Shaping a nanobody against a biotinyl-binding domain

This site asks a binder to cover exposed methionine, valine and proline side chains while also satisfying the backbone polar groups and glutamates among them. It lies on the biotinyl-binding domain of the glutaconyl-CoA decarboxylase gamma subunit from Acidaminococcus fermentans. Every structure and binding verdict here comes from computation, not experiment.

Target sequence: SVTVSAPMPGKILSVNVKPGDKVEAGDVLLILEAMKMQNEIMAPEDGTVSEVRVNAGDTVATGDVMVIL

Starting nanobody: EVQLVESGGGVVQPGGSLRLSCAASGFIFSIGILYWYRQAAGIERELIASINSRLTTNYVDSVKGRFTISRDNSENTMYLQMNSLRAEDTGLYYCAAWGFIRLSPGELESSLYWGQGTLVTVSS

Predicted structure:
Amino acid sequence: SVTVSAPMPGKILSVNVKPGDKVEAGDVLLILEAMKMQNEIMAPEDGTVSEVRVNAGDTVATGDVMVIL
Amino acid sequence: EVQLVESGGGVVQPGGSLRLSCAASGFIFSIGILYWYRQAAGIERELIASINSRLTTNYVDSVKGRFTISRDNSENTMYLQMNSLRAEDTGLYYCAAWGFIRLSPGELESSLYWGQGTLVTVSS
Repeated sequence: SVTVSAPMPGKILSVNVKPGDKVEAGDVLLILEAMKMQNEIMAPEDGTVSEVRVNAGDTVATGDVMVIL
Repeated sequence: EVQLVESGGGVVQPGGSLRLSCAASGFIFSIGILYWYRQAAGIERELIASINSRLTTNYVDSVKGRFTISRDNSENTMYLQMNSLRAEDTGLYYCAAWGFIRLSPGELESSLYWGQGTLVTVSS
């Protein structure tokens, strides 16, 4: 599995995937706003989304698991 | 093993320039999000610049127009060009990277990794 964790505390602006979606390396999984900067969180390799643990509007802390591929 | 090693710090006069480097290894650099933080004495470490894998950059207002973050994926290295330095820029500068490591053939884990810091002193 591929565990995608939050790099810093912030707010989820959008979630671009759902369980079952196929993704390629570099595809944007979600956008995290932190310190007024948008962070595009991308897939590191090709895969299928197994879990999505966040929704738009959620607040996350550093290390929170957001997506599992 | 993940490593981030900063270099390029030193002592400069106000108005001067420095270029910091951060050599990285042990994670998938090309898709990482890279950051520069700084810490002045008695103050919490602050994020000052970021660059993602699509080369989108962000800066805090206090450094906009003076500092430029860049990355060279072929050398696994990030840079911070600091121009028009001021006394308030004095501090310990850290590189940081959010990236993936391979734990096993079918397993990747993302995390935030830190360097040890390089000291920048701006004094007349």

Numbering runs sequentially along each chain, not by an antibody scheme. Initially, the nanobody's CDR3 pairs its backbone with target Ser1 and Thr3, while CDR1, CDR2 and the framework cover nearby methionines. Each round modifies the template, the best design so far, and substitutions carry forward only when they improve on it.

Round 1 makes Trp98Leu in CDR3 and gives a probable loss in predicted binding. The tryptophan lies against target Val4, Pro7 and Ile41 and hydrogen-bonds to the Ser5 backbone. Leucine keeps only Pro7, and its shorter reach and lack of a side-chain donor may account for the difference.

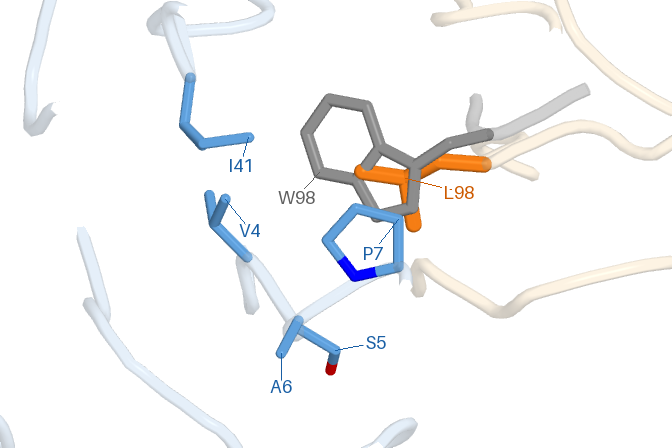
Trp98Leu is shown with the old side chain gray, the new one orange, and target Val4, Ser5, Pro7 and Ile41 blue. These views use one predicted model apiece and draw its polar contacts as dashes; the text goes by what most predictions agree on, which may be fewer bonds.

Round 2 combines Tyr59Phe in CDR2 with Phe100Leu and Leu108Thr in CDR3, for a large predicted loss. In the template, Tyr59 only grazes target Met37, whereas binder Phe100 and Leu108 both cover target Val2 and Pro44. Thinning that nonpolar cover is a plausible cause, but the variant cannot be placed reliably, so its contacts are unknown.

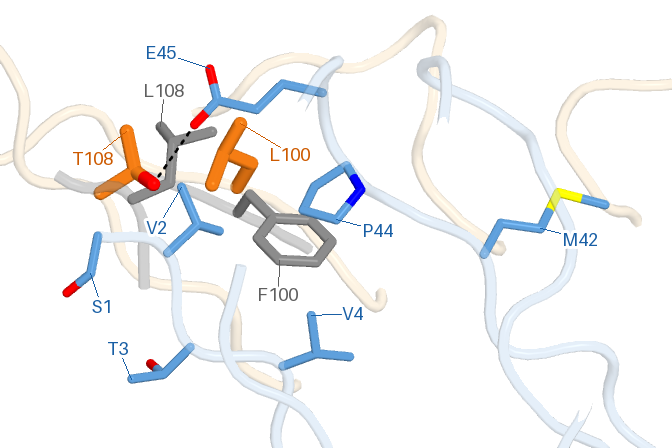
Leu108Thr and Phe100Leu are shown with target Val2, Val4, Pro44 and Glu45.

In round 3, Ile31Trp in CDR1, Ser53Ile in CDR2 and Phe100Tyr together are predicted to impair binding. Trp31 adds target Glu45 to an existing Pro44 contact, and binder Ile53 settles against target Gly26 and Met42. Tyr100, however, keeps target Pro44 while losing Val2 and Val4. A hydroxyl may suit those valines poorly, though its effect is not isolated.

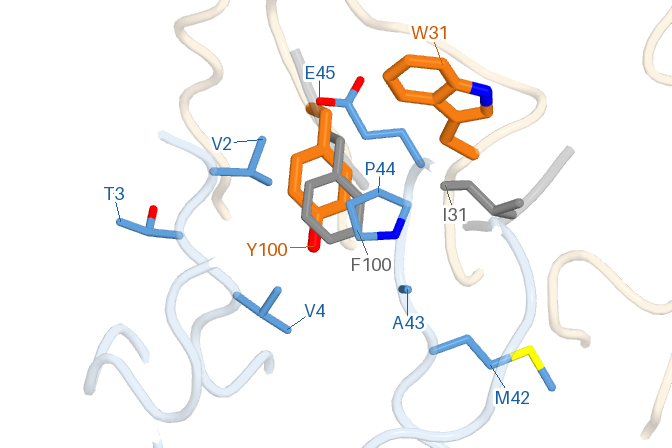
Phe100Tyr and Ile31Trp appear beside target Val2, Val4, Pro44 and Glu45.

Round 4, Ile33Val in CDR1, leaves predicted binding about the same. Isoleucine only brushes target Asn39, Glu40 and Ile41, and valine makes no lasting contact, so the extra carbon seems to contribute little.

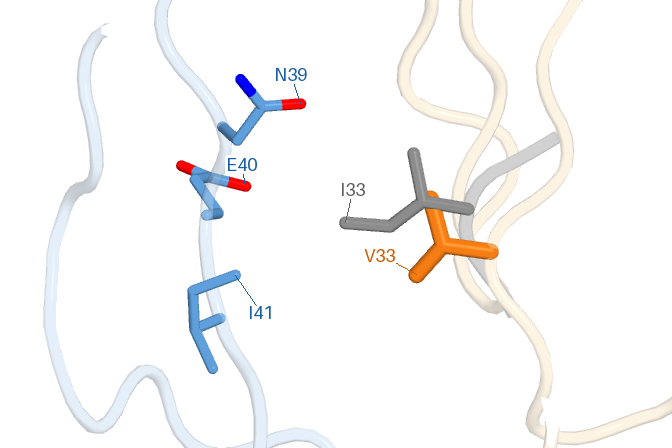
Ile33Val is shown near target Asn39, Glu40 and Ile41.

Round 5 makes Trp98Tyr, a large predicted gain, and this becomes the template. Tyrosine keeps the hydrogen bond to the target Ser5 backbone and the contacts with Pro7 and Ile41, giving up Val4. Unlike leucine, it offers both a ring and a donor, and it may fit more comfortably than tryptophan. The contacts alone do not explain so large a gain.

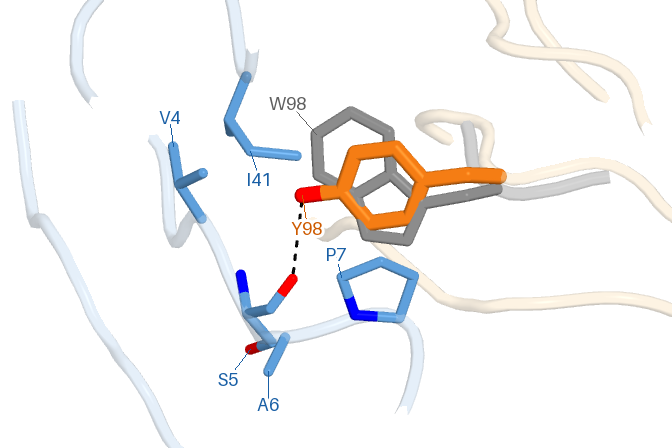
Trp98Tyr appears with target Val4, Ser5, Pro7 and Ile41.

With Ser110Gln in CDR3, round 6 yields a far poorer predicted binder. Serine pairs backbone to backbone with target Thr3 and also bonds to the Ser5 backbone. Glutamine finds other hydrogen bonds to those residues and touches Val4, but the backbone pairing disappears, and binder Phe100 leaves target Val2 and Val4. The longer side chain probably pushes the paired strands out of alignment.

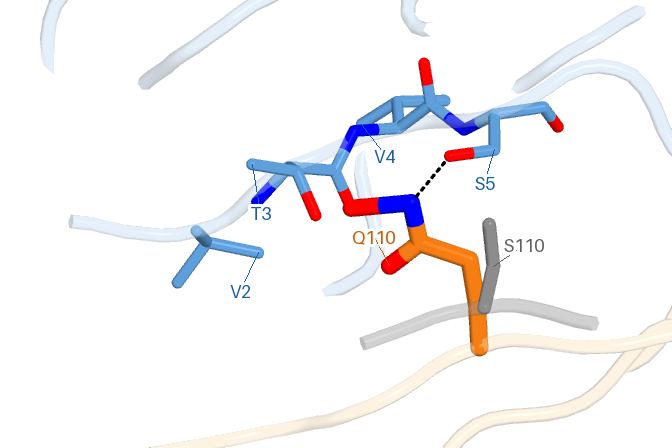
Ser110Gln is shown along target Val2, Thr3, Val4 and Ser5.

Round 7 pairs Asn52Tyr and Asn58Lys in CDR2 and is predicted to impair binding severely. Where Asn52 skims target Glu40 and Met42, tyrosine presses against both and bonds to the Gln38 backbone. Meanwhile binder position 58 loses target Met37, and binder Arg54 loses target Met42. The bulky ring may displace its neighbours, but either substitution could be responsible.

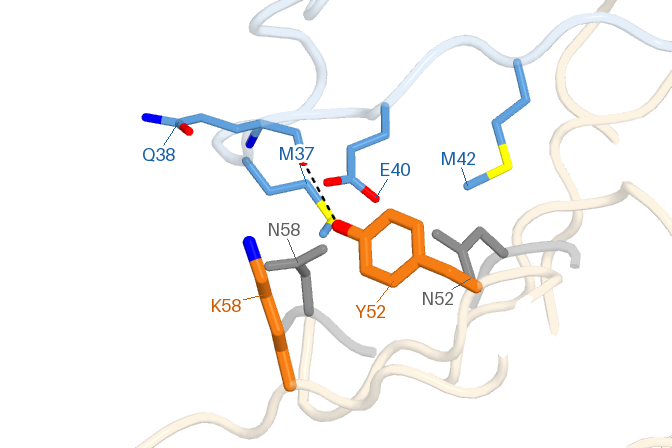
Asn52Tyr and Asn58Lys appear with target Met37, Gln38, Glu40 and Met42.

Round 8 brings Gly106Thr and Glu107Ser to CDR3, with no appreciable predicted change. Position 106 keeps its backbone hydrogen bond to target Ser1, and position 107 stays at the fringe of that residue. A contact made through the backbone plausibly leaves some freedom in the side chain.

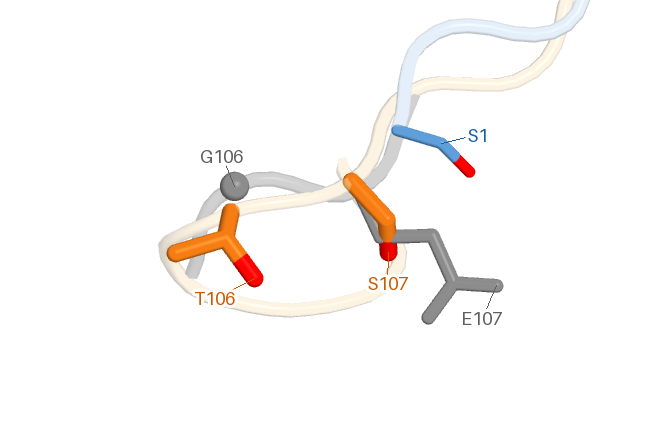
Gly106Thr and Glu107Ser are shown beside target Ser1.

Round 9 combines Gly32Asp in CDR1, Asn58Lys and Leu112Val in CDR3, giving a better predicted binder and a new template. Asp32 lightly meets target Met42, where glycine had no stable contact. Lys58 retains target Met37, and Val112 retains target Pro7. CDR1 also shifts its hold, with Phe29 replacing Ile31 against target Pro44 and reaching Glu45. No single substitution can take the credit, but lysine at 58 is evidently tolerable in this setting.

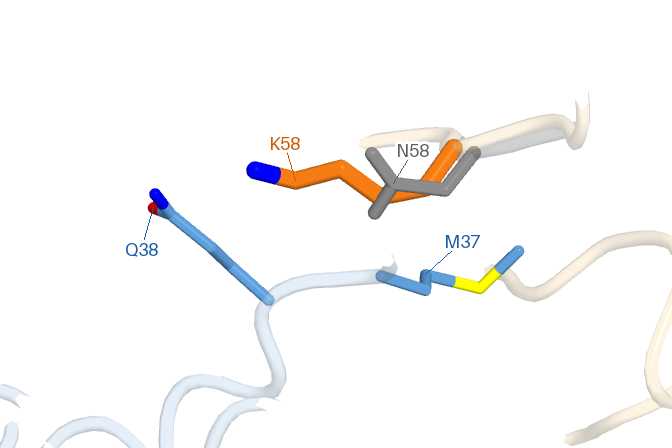
Asn58Lys is shown with target Met37 and Gln38.

In round 10, Phe100Val, Gly106Ala and Val112Ile produce a large predicted loss. Ala106 and Ile112 preserve their predecessors' contacts, but Val100 holds only target Pro44, losing Val2 and Val4. Binder Phe29 also leaves target Pro44 and Glu45. The likeliest reading is that valine is too short to span the patch that phenylalanine covers.

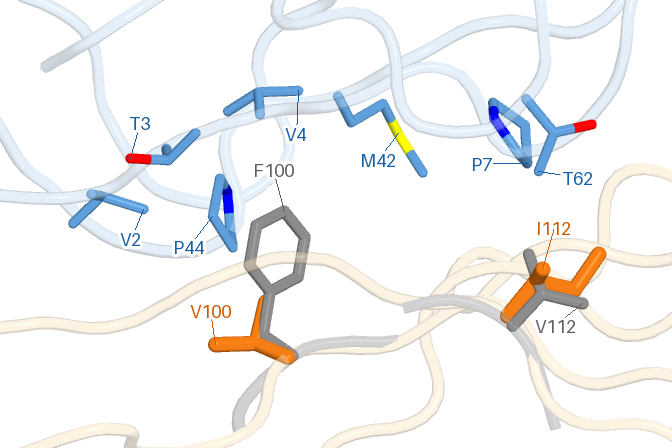
Phe100Val and Val112Ile appear with target Val2, Val4, Pro7 and Pro44.

Round 11 makes Lys58His and Val112Ile for a slight predicted gain, and both enter the template. Histidine keeps target Met37, adds Gln38 and hydrogen-bonds to Glu40, while isoleucine simply stays on Pro7. A compact polar ring seems well matched to this mixed surface, although the two substitutions are not separated.

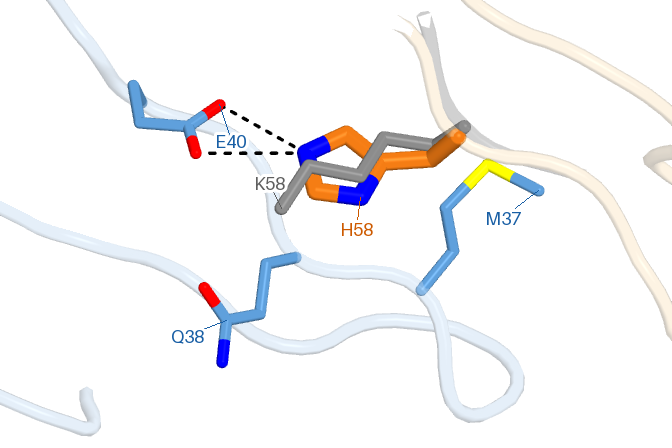
Lys58His is shown with target Met37, Gln38 and Glu40.

Round 12, Phe29Ser in CDR1 with Ile112Leu, is predicted to be roughly neutral. Serine gives up the ring's contacts with target Pro44 and Glu45, and leucine remains on Pro7. Binder Asn52 gains a hydrogen bond to target Glu40, so the lost contacts may be either minor or offset.

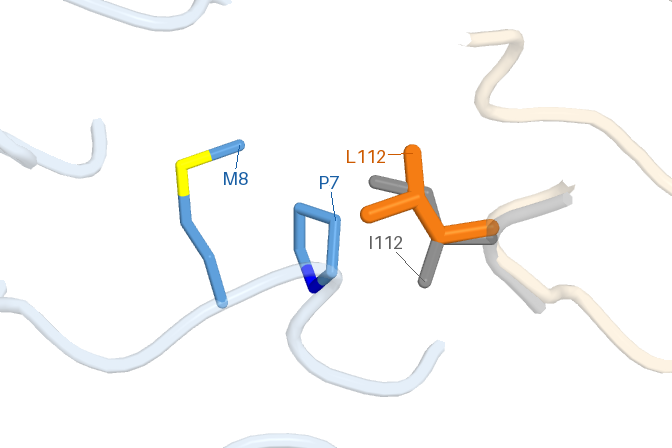
Ile112Leu appears beside target Pro7 and Met8.

Round 13 makes Ile112Leu alone, and predicted binding holds level. Either isomer rests against target Pro7, suggesting that branching matters little here. Binder Ile31 also takes over target Pro44 from binder Phe29 at no apparent cost.

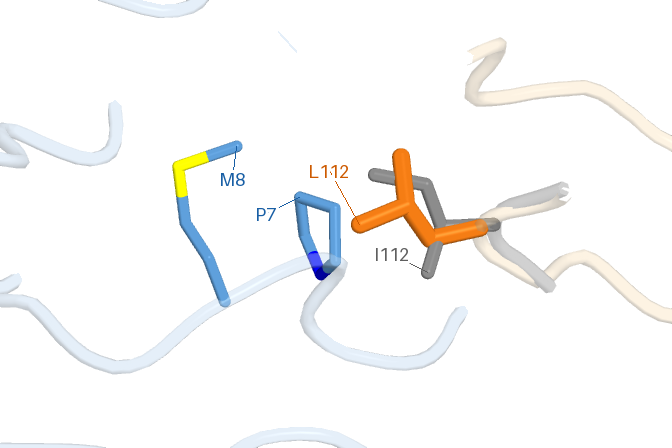
Ile112Leu is shown with target Pro7 and Met8.

Round 14 introduces Ser50Glu in CDR2, Tyr98Ile and Ser110Ile, and the result is a far poorer predicted binder. Ser50 has only a glancing contact with target Met37, but binder Tyr98 and Ser110 both bond to the target Ser5 backbone, which isoleucine side chains cannot do. That may explain the loss, though no dependable model of the complex emerges to show it.

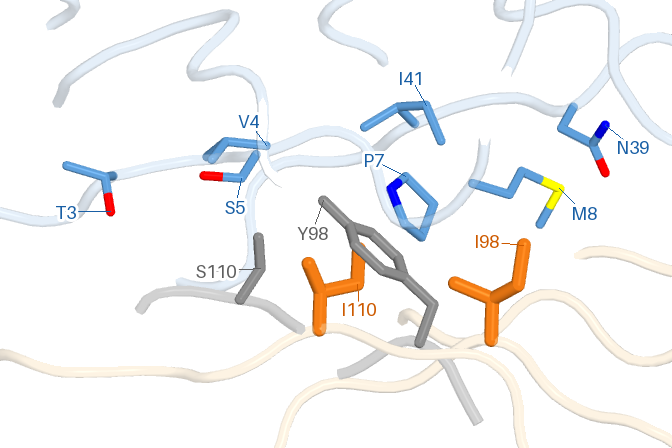
Tyr98Ile and Ser110Ile appear with target Thr3, Ser5, Pro7 and Ile41.

Ile112Tyr, in round 15, makes little predicted difference. The ring keeps target Pro7 and extends to Met8, so there appears to be room for bulk here but no reward for it.

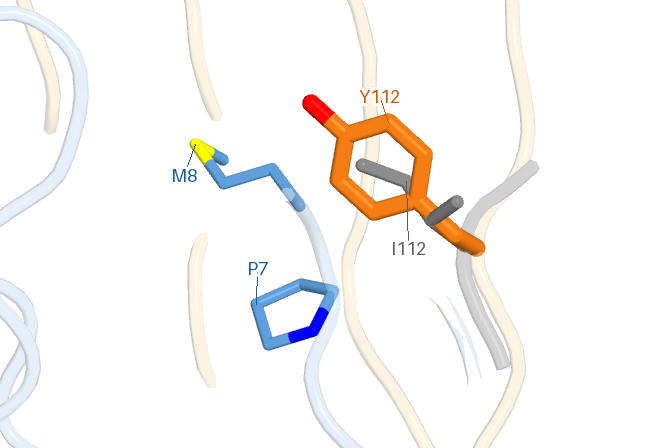
Ile112Tyr is shown beside target Pro7 and Met8.

Round 16 makes Phe29Glu, with predicted binding essentially unchanged. Glutamate, like serine, loses contact with target Pro44 and Glu45. Because this substitution comes alone, it is better evidence that the ring at 29 is dispensable.

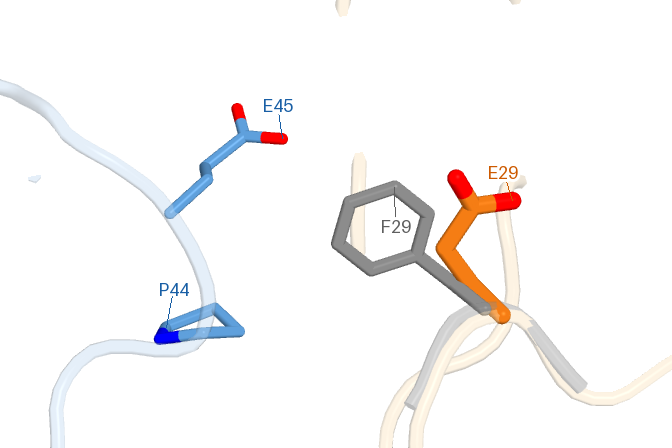
Phe29Glu appears with target Pro44 and Glu45.

The best design overall is the round 11 template, carrying Gly32Asp, Asn58His, Trp98Tyr and Leu112Ile relative to the start. It is a far better predicted binder than the starting nanobody, with a confidently modelled interface in which Asp32 also hydrogen-bonds to the backbone of target Met42.

Final nanobody: EVQLVESGGGVVQPGGSLRLSCAASGFIFSIDILYWYRQAAGIERELIASINSRLTTHYVDSVKGRFTISRDNSENTMYLQMNSLRAEDTGLYYCAAYGFIRLSPGELESSIYWGQGTLVTVSS

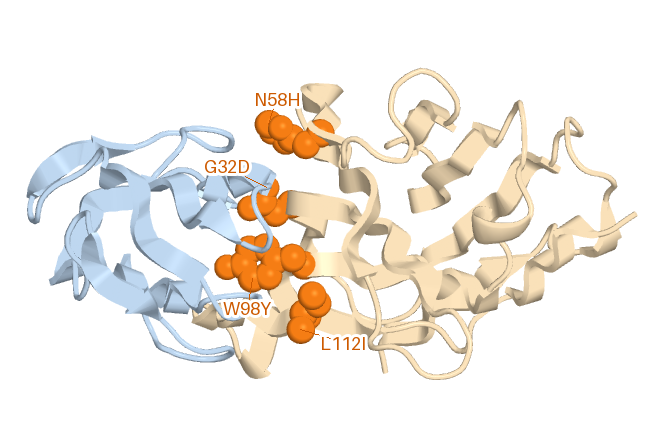
The whole complex is shown with the target pale blue, the binder pale orange and the side chains that differ from the start as orange spheres.

The predictions favor a binder whose CDR3 pairs with the target's first strand through the backbone at positions 106, 108 and 110, with a small serine at 110. The clearest preference is for tyrosine at 98, covering target Pro7 and Ile41 while bonding to the Ser5 backbone. Binder Phe100 and Leu108 appear to supply the nonpolar bulk for target Val2 and Pro44, although that evidence comes from combined substitutions. The same caution applies to Asp32 and His58, which add hydrogen bonds beside the target's methionines.

Binder positions 29, 33, 106, 107 and 112 tolerate some variation. The predictions argue against aliphatic residues at 98, a longer side chain at 110, shrinking or hydroxylating Phe100, and possibly a bulky ring at 52. New contacts elsewhere do not appear to make up for disturbing this CDR3 core.